The target was the photosystem II reaction center protein Psb28 from Cyanidioschyzon merolae: MASIQFIQGVDEDIIPTVRLTRSRDGQTGTAVFRFVQPKLLQQQGEITGMYMIDEEGEIVTREVQAKFVNGQPQIIEALYVMKNAQAWERFMRFMNRYAEAKGLSFQRS

The starting binder was an antibody Fv: VH: QVQLVQSGAEVKKPGASVKVSCKAFGYTFTDHLLHWVRQAPGQGLEWVGWIDPDDGNTRYAQKFQGRVTMTRDTSISTAYMELSRLRSDDTAVYYCARLASFKKPALDSWGQGTMVTVSS VL: DIQMTQSPSSVSASVGDRVTIACQASQYVFFFLNWYQQRPGKAPQLLIYKAKTLQSGVPSRFSGSGSGTDFTLTINSLQPEDFATYYCQQILNGLSTFGGGTKLEIK

Folding the sequences together gives this model.
């Protein structure tokens, strides 16, 4: 079952927006995840990254930032860089599983 | 069984506003987003936006931001779309359509359409 | 905004023909791509959702394929009732865009 966690053992139930880019030669890509008012902003725990977890294991990015609106942390953005085609293909298997399990078409605040 | 029934045709002058209604039957009104889609005569479909009837939250296409307001009245299972500062190129059939679910993100039931004509 | 480019804009075909309609997104939309059929003077009707899944009641001669940016609707063995306009729709990140439509006419 595909999930995203910011705090170990705690699924993030907020559905992010995702923007993907891929190089023309298919060798590199980036994914930017944006979570509006994510559950982790209400949690006690140390943020060590964003963990993308499915039946094949986990994908991790440490490039996670809080964004502030009116001095309050409202948004978490995560950047995942894919440096080769194998990383892209592995990420796409996760994204397809996650999108099916959680839905990426609808963002309810 | 699911049915969306829209208000009747409207004729407006440029600069006016129009408010189209969409009444829902046969399902729990607050469980599904309602989308608005328009179609100018002889043209394709154009997405306007959606409203979440549960909390009143909305999202609008950039083209309509600042001119469209979507509202609802949950006591009568009715959604509304108001378009202001009308111009002739707003002449179109306006549809409401129900999003099936979070996991089936598709417009599975459509209203009959409301013709809005803007002419000087 | 994600742009949806649909081709061809029109096609003439005969009953029994196989027709393919293409839809291309300007950004990756995964499988969040739907197809709609619209008969003249009628509201659109959902035909295919999630790129490949047929809506209940839709005949098996319709099929969808693709993912990401490139999608295809195929109609095998056209019937008289299939002469209509077809639209693709992306529905990602809480937004939506329709393709320009493909009018399928009887030859």
């Amino acid at each position: 079952m595909a999930s995203i966690q910011f705090i170990q053992g705690v699924d993030e139930d907020i559905i992010p927006t995702v923007r993907l880019t891929r190089s023309r030669d298919g060798q590199t890509g980036t994914a930017v995840f944006r979570f509006v008012q994510p559950k982790l902003l209400q949690q006690q725990g140390e943020i060590t990254g964003m963990y993308m977890i499915d039946e094949e294991g986990e994908i991790v990015t440490r490039e996670v930032q809080a964004k502030f609106v009116n001095g309050q942390p409202q948004i978490i953005e995560a950047l995942y860089v894919m440096k080769n085609a194998q990383a892209w293909e592995r990420f796409m298997r996760f994204m397809n599983r996650y999108a099916e399990a959680k839905g990426l078409s609808f963002q309810r605040s | 069984q699911v049915q969306l029934v829209q208000s009747g045709a409207e004729v407006k002058k440029p600069g006016a506003s129009v408010k189209v209604s969409c009444k829902a039957f046969g399902y729990t009104f607050t469980d599904h987003l309602l989308h608005w889609v328009r179609q100018a005569p002889g043209q394709g479909l154009e997405w306007v936006g959606w409203i979440d009837p549960d909390d009143g939250n909305t999202r609008y296409a950039q083209k309509f931001q600042g001119r469209v307001t979507m509202t609802r009245d949950t006591s009568i299972s009715t959604a509304y779309m108001e378009l202001s500062r009308l111009r002739s190129d707003d002449t179109a059939v306006y549809y409401c359509a129900r999003l099936a679910s979070f996991k089936k993100p598709a417009l599975d039931s459509w209203g009959q359409g409301t013709m809005v004509t803007v002419s000087s | 905004d994600i742009q949806m480019t649909q081709s061809p804009s029109s096609v003439s075909a005969s009953v029994g023909d196989r027709v393919t309609i293409a839809c291309q997104a300007s950004q990756y939309v995964f499988f969040f791509l739907n197809w709609y059929q619209q008969r003249p003077g009628k509201a659109p009707q959902l035909l295919i959702y999630k790129a490949k899944t047929l809506q209940s009641g839709v005949p098996s001669r319709f099929s969808g394929s693709g993912s990401g940016t490139d999608f295809t609707l195929t109609i095998n063995s056209l019937q008289p009732e299939d002469f209509a306009t077809y639209y693709c729709q992306q529905i990602l990140n809480g937004l939506s865009t329709f393709g320009g439509g493909t009018k399928l006419e009887i030859k």

The site on the target comprised a strand from T17 to L20, a helical stretch from W88 to K102, and the tail from G103 to S109. Binder residues are marked heavy or light, and numbering is sequential along each chain. All structures and binding effects here were computed, not measured, and may be mistaken.

## Step 1: heavy K103Y

Heavy K103Y replaced a lysine in CDR-H3 with tyrosine. The starting design could not be placed reliably on the target, so the lysine had no known partners. When it came to this mutation, predicted binding got worse. The variant's placement was also uncertain, leaving no structural explanation, and the starting design remained the current lead.

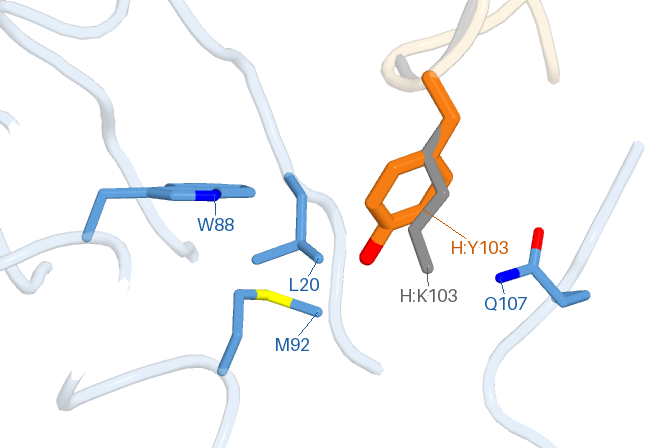
Heavy K103Y, with the old binder laid onto the new pose, the old side chain in gray, the new one in orange, and target L20, W88, M92 and Q107 in blue. Dashes in these pictures mark polar contacts in a single prediction; the discussion ignores those that don't recur across predictions.

## Step 2: heavy D52Y

Heavy D52Y put an aromatic ring in place of a CDR-H2 aspartate whose contacts were likewise unknown. Binding after the mutation was predicted to be reduced. No dependable pose emerged to show why, and the aspartate stayed.

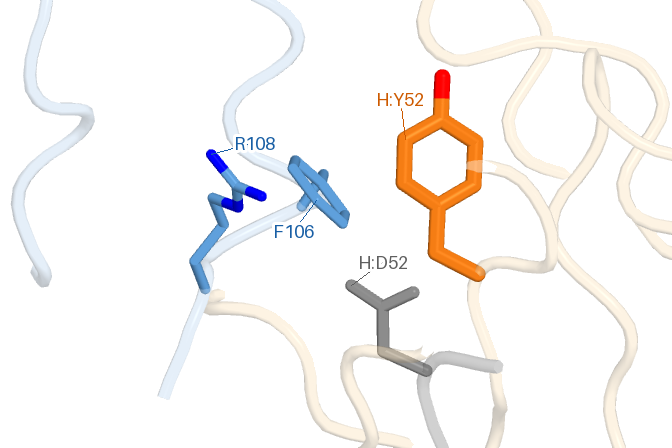
Heavy D52Y with target F106 and R108.

## Step 3: heavy K103S

Heavy K103S shortened the CDR-H3 lysine, still without assigned contacts, to serine. Introduced into this binder, it was a setback for modelled binding and was dropped. The pose remained unresolved, although losses with both a large and a small replacement hinted that the lysine itself was useful.

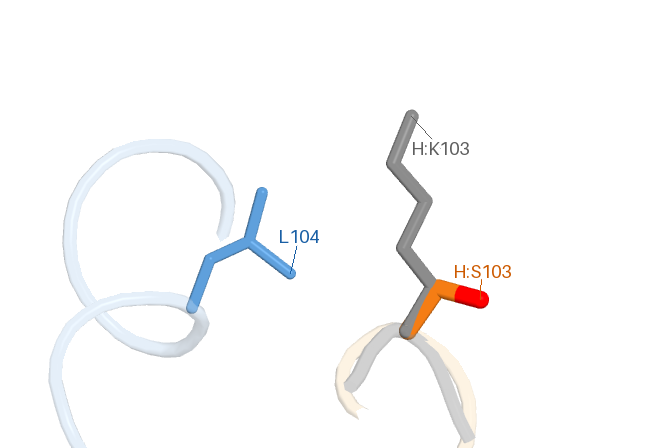
Heavy K103S with target L104, the old binder laid onto the new pose.

## Step 4: light F31L

Light F31L exchanged a CDR-L1 phenylalanine, which had no established partner, for leucine. The change decreased predicted affinity and was set aside. The ring may have offered something that a smaller hydrophobic group could not, but there was no trustworthy structure to confirm this.

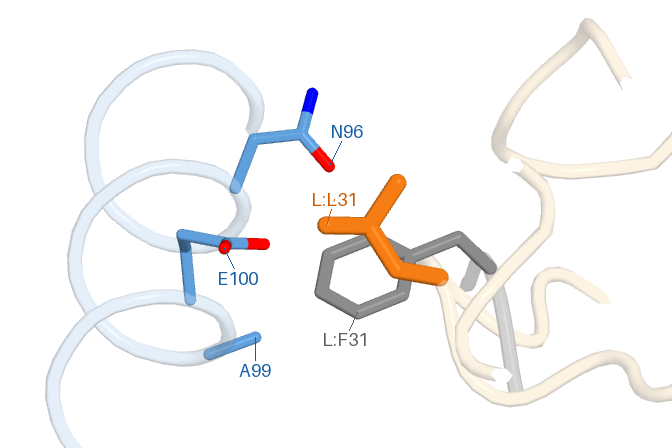
Light F31L with target N96, A99 and E100.

## Step 5: light L95E

The binder was altered by light L95E, which turned a CDR-L3 leucine of unknown contacts into glutamate. Its predicted grip on the target was thereby greatly tightened, and the variant became the current lead.

The complex now had a well-defined pose, yet light E95 only grazed target S105. Direct contact did not explain so large a gain. The glutamate may have acted indirectly, perhaps by favoring a CDR-L3 conformation that fitted the target's tail.

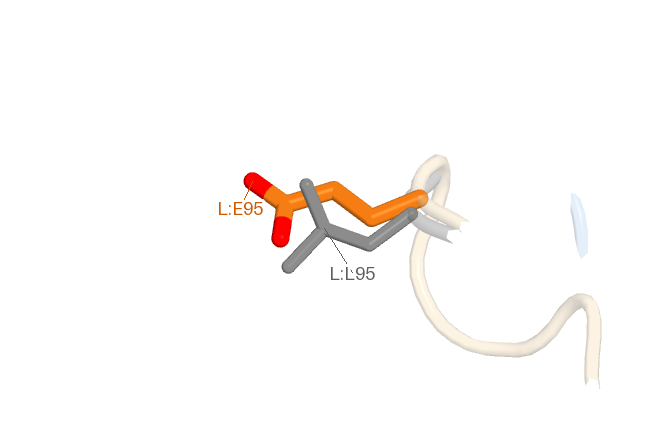
Light L95E, with no target residue close enough to be drawn.

## Step 6: heavy D52Y

Heavy D52Y was made again, this time alongside light E95. In the current lead, the aspartate had no persistent contact with the target. With this mutation, predicted binding stayed about where it was, and the lead was kept.

The tyrosine lay against target F106, but heavy H35 and heavy L99 lost their contacts with that ring, and light I91 lost its backbone hydrogen bond to target S105. The new packing apparently replaced existing interactions without adding to them.

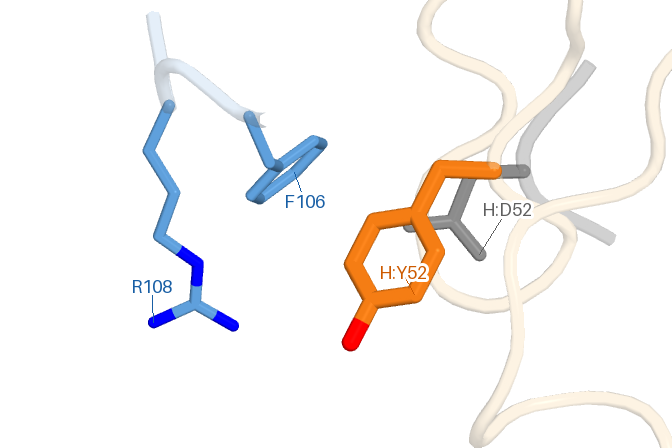
Heavy D52Y beside target F106 and R108.

## Step 7: light F30R

Light F30R placed arginine in CDR-L1, where phenylalanine had nestled among target L20, M92, M95 and L104. Modelled binding after the mutation was sharply reduced, and the variant was discarded.

The binder no longer had a reliable pose. Those target residues formed a hydrophobic patch joining strand, helix and tail. Arginine probably both removed the ring's packing and brought a charge to a surface that could not compensate for its loss of water.

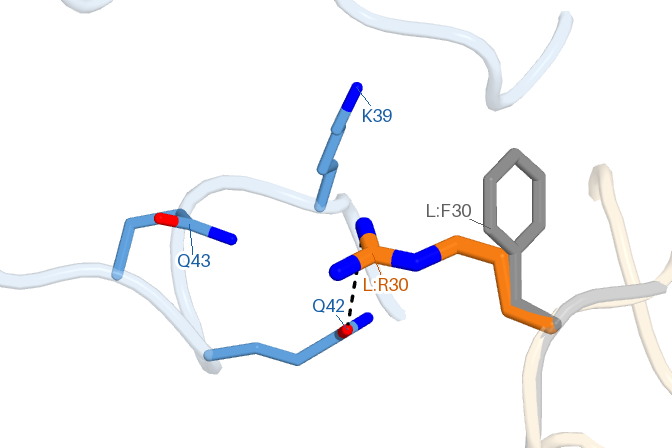
Light F30R with target K39, Q42 and Q43, the old binder laid onto the new pose.

## Step 8: light I91S

Light I91S changed a CDR-L3 isoleucine that touched target F106 and hydrogen-bonded through its backbone to target S105. Introduced into the current lead, serine was a setback for predicted binding and was not retained.

The serine merely brushed target S105, and heavy L33, H35 and L99 all came away from target F106. New contacts formed between heavy D52 and target Q107, heavy R59 and target F106, and heavy K103 and target A101, but they evidently did not compensate. Serine was probably too small to support the pocket around the target's ring.

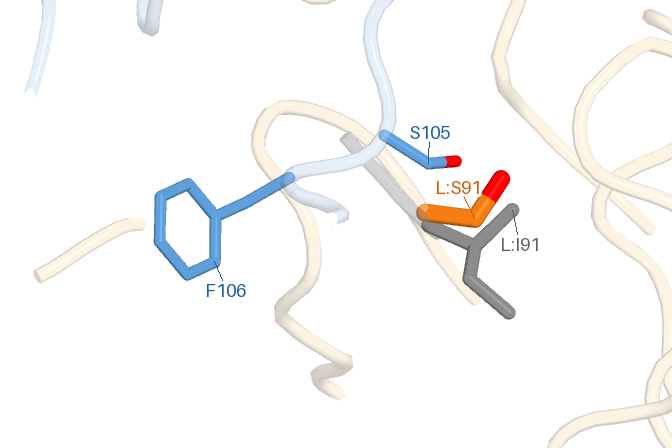
Light I91S with target S105 and F106.

## Step 9: heavy L33V

Heavy L33V trimmed a CDR-H1 leucine that rested against target F106. The change slightly decreased computed affinity, so the leucine stayed.

Valine still reached target F106, and hydrogen bonds appeared from heavy D55 to target S109 and between the backbones of light N93 and target S105. However, heavy H35 parted from target F106, heavy P105 from target S105, and light Q27 from target R19. The shorter side chain seemed to shift the fit at a small net cost.

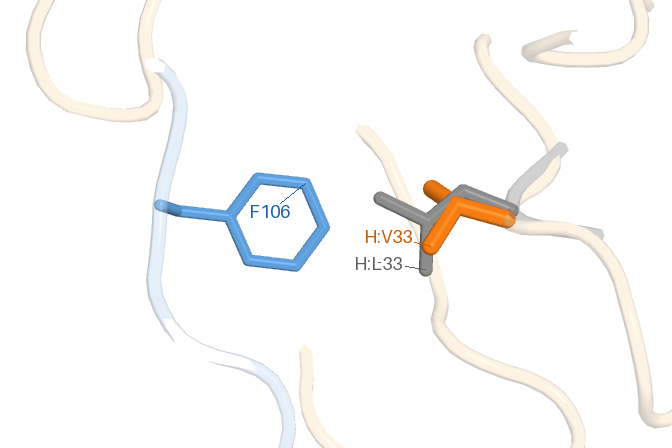
Heavy L33V with target F106.

## Step 10: light Q27F

The binder was altered by light Q27F, at a CDR-L1 glutamine lying against target R19. Its modelled grip was loosened, and the current lead stood.

Phenylalanine kept the contact with target R19 and added target T21, while heavy P105 reached target F106. Further along CDR-L1, though, light F31 lost target E100 and light F32 lost target G103. Extra packing on the strand may have drawn the loop away from the end of the helix.

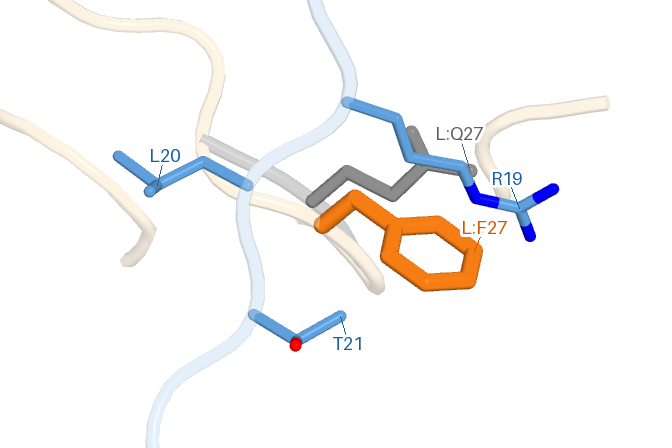
Light Q27F with target R19, L20 and T21.

## Step 11: heavy K103S

Heavy K103S was repeated in the current lead, where the lysine donated a hydrogen bond to the backbone of target A101. This time predicted binding got much worse, and the lysine was kept.

The variant could not be positioned with confidence. The end of a helix exposes carbonyl oxygens that suit a positive side chain, and serine plausibly lacked both the reach and the charge to engage them. That reading also fitted the earlier loss with uncharged tyrosine.

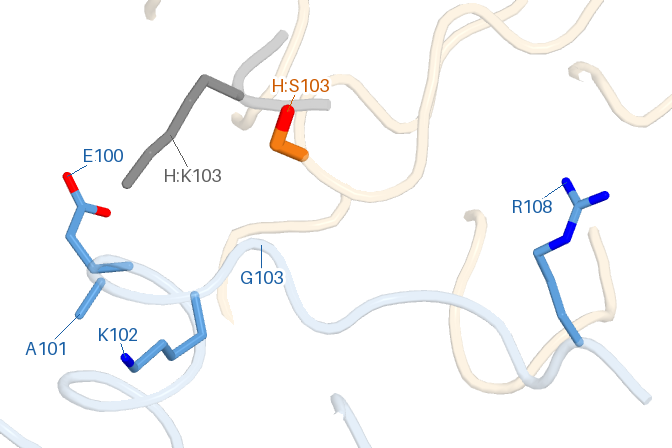
Heavy K103S with target E100, A101, K102, G103 and R108.

## Step 12: heavy F102R

Heavy F102R substituted arginine for a CDR-H3 phenylalanine that leaned on target R108. Predicted binding after the mutation was slightly improved, and the variant, still carrying light E95, became the current lead.

The arginine lay along target K102, G103 and F106, while heavy H35 and light I91 lost their packing with target F106. Its long, flexible side chain may have suited the junction of helix and tail, with the lost packing limiting the benefit.

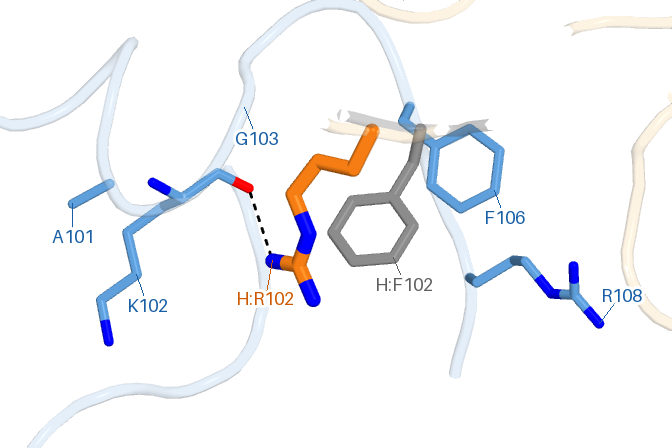
Heavy F102R with target A101, K102, G103, F106 and R108.

## Step 13: heavy R102L

Heavy R102L replaced that arginine, which touched target K102, G103 and F106, with leucine. Introduced into this binder, it was roughly neutral for predicted binding, and arginine was carried forward.

Leucine contacted target F106 and R108. Heavy H35 and heavy P105 gained contact with target F106, and heavy D55 bonded to target S109, but heavy K103 lost a hydrogen bond to the backbone of target E100. These changes appeared to cancel, suggesting that heavy position 102 tolerated quite different bulky side chains.

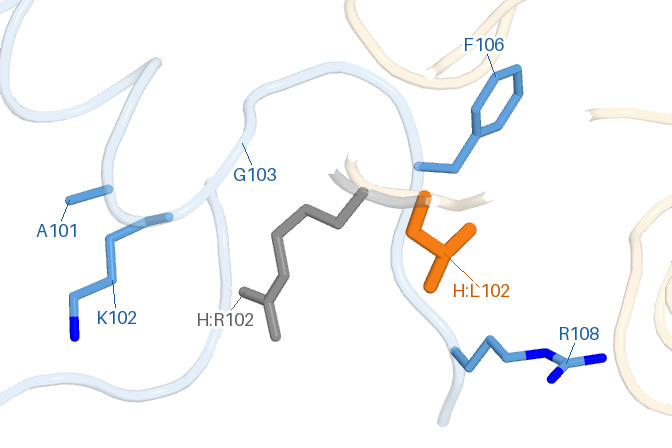
Heavy R102L with target A101, K102, G103, F106 and R108.

## Step 14: light I91T

Light I91T put threonine in place of the CDR-L3 isoleucine, which by now made only glancing contact with target S105. The change increased predicted affinity, and the variant became the current lead.

Threonine hydrogen-bonded to target S105 through both backbone and side chain and packed against target F106, which also regained heavy H35. Threonine is branched like isoleucine and carries a hydroxyl like serine. Since serine had fared worse in an earlier lead, the gain probably required shape and hydroxyl together.

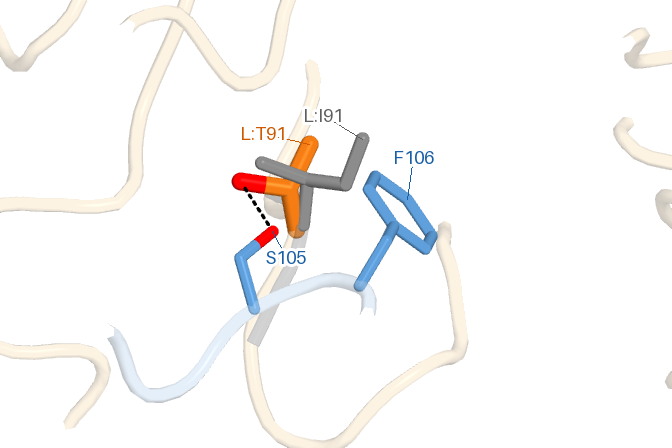
Light I91T with target S105 and F106.

## The final design and the target's preferences

The best design combined light L95E, heavy F102R and light I91T: VH: QVQLVQSGAEVKKPGASVKVSCKAFGYTFTDHLLHWVRQAPGQGLEWVGWIDPDDGNTRYAQKFQGRVTMTRDTSISTAYMELSRLRSDDTAVYYCARLASRKKPALDSWGQGTMVTVSS VL: DIQMTQSPSSVSASVGDRVTIACQASQYVFFFLNWYQQRPGKAPQLLIYKAKTLQSGVPSRFSGSGSGTDFTLTINSLQPEDFATYYCQQTLNGESTFGGGTKLEIK

It was predicted to bind far better than the start, with a confidently modelled interface.

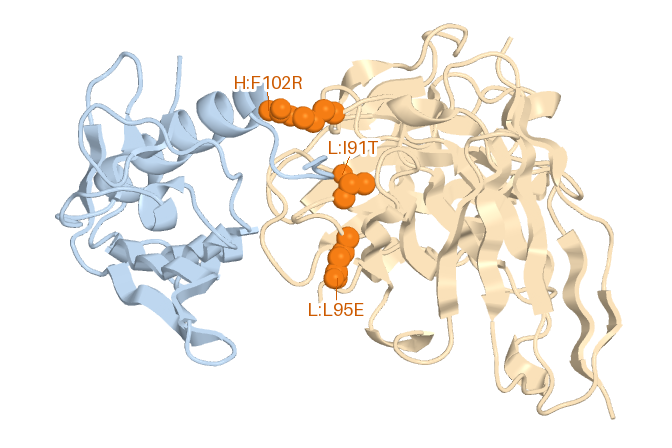
The whole final complex, with the target in pale blue, the binder in pale orange, and side chains that differ from the start as orange spheres.

The predictions favored two hydrophobic anchors. In one, light F30 covered target L20, M92, M95 and L104, flanked by the aromatic rings of light Y28, F31 and F32. In the other, target F106 sat among heavy L33, H35, W50, L99 and P105 and light T91, whose small, branched side chain also supplied a hydroxyl for target S105.

Polar contacts surrounded these anchors in the model. Heavy R102 and K103 bonded to backbone at the end of the target helix, and light N93 and G94 paired with the backbone of target L104 and S105. Salt bridges joined light K50 to target E100 and heavy D52 to target R108, although their individual worth was not tested.

Overall, the predictions favored glutamate at light 95 despite its minimal contact, threonine at light 91, phenylalanine at light 30 and 31, and lysine at heavy 103. Heavy 102 was more permissive, and leucine had a slight edge over valine at heavy 33. They disfavored arginine in the hydrophobic patch, serine at light 91 or heavy 103, and phenylalanine at light 27. Added aromatic bulk brought no predicted benefit where its new contacts came at the expense of existing ones.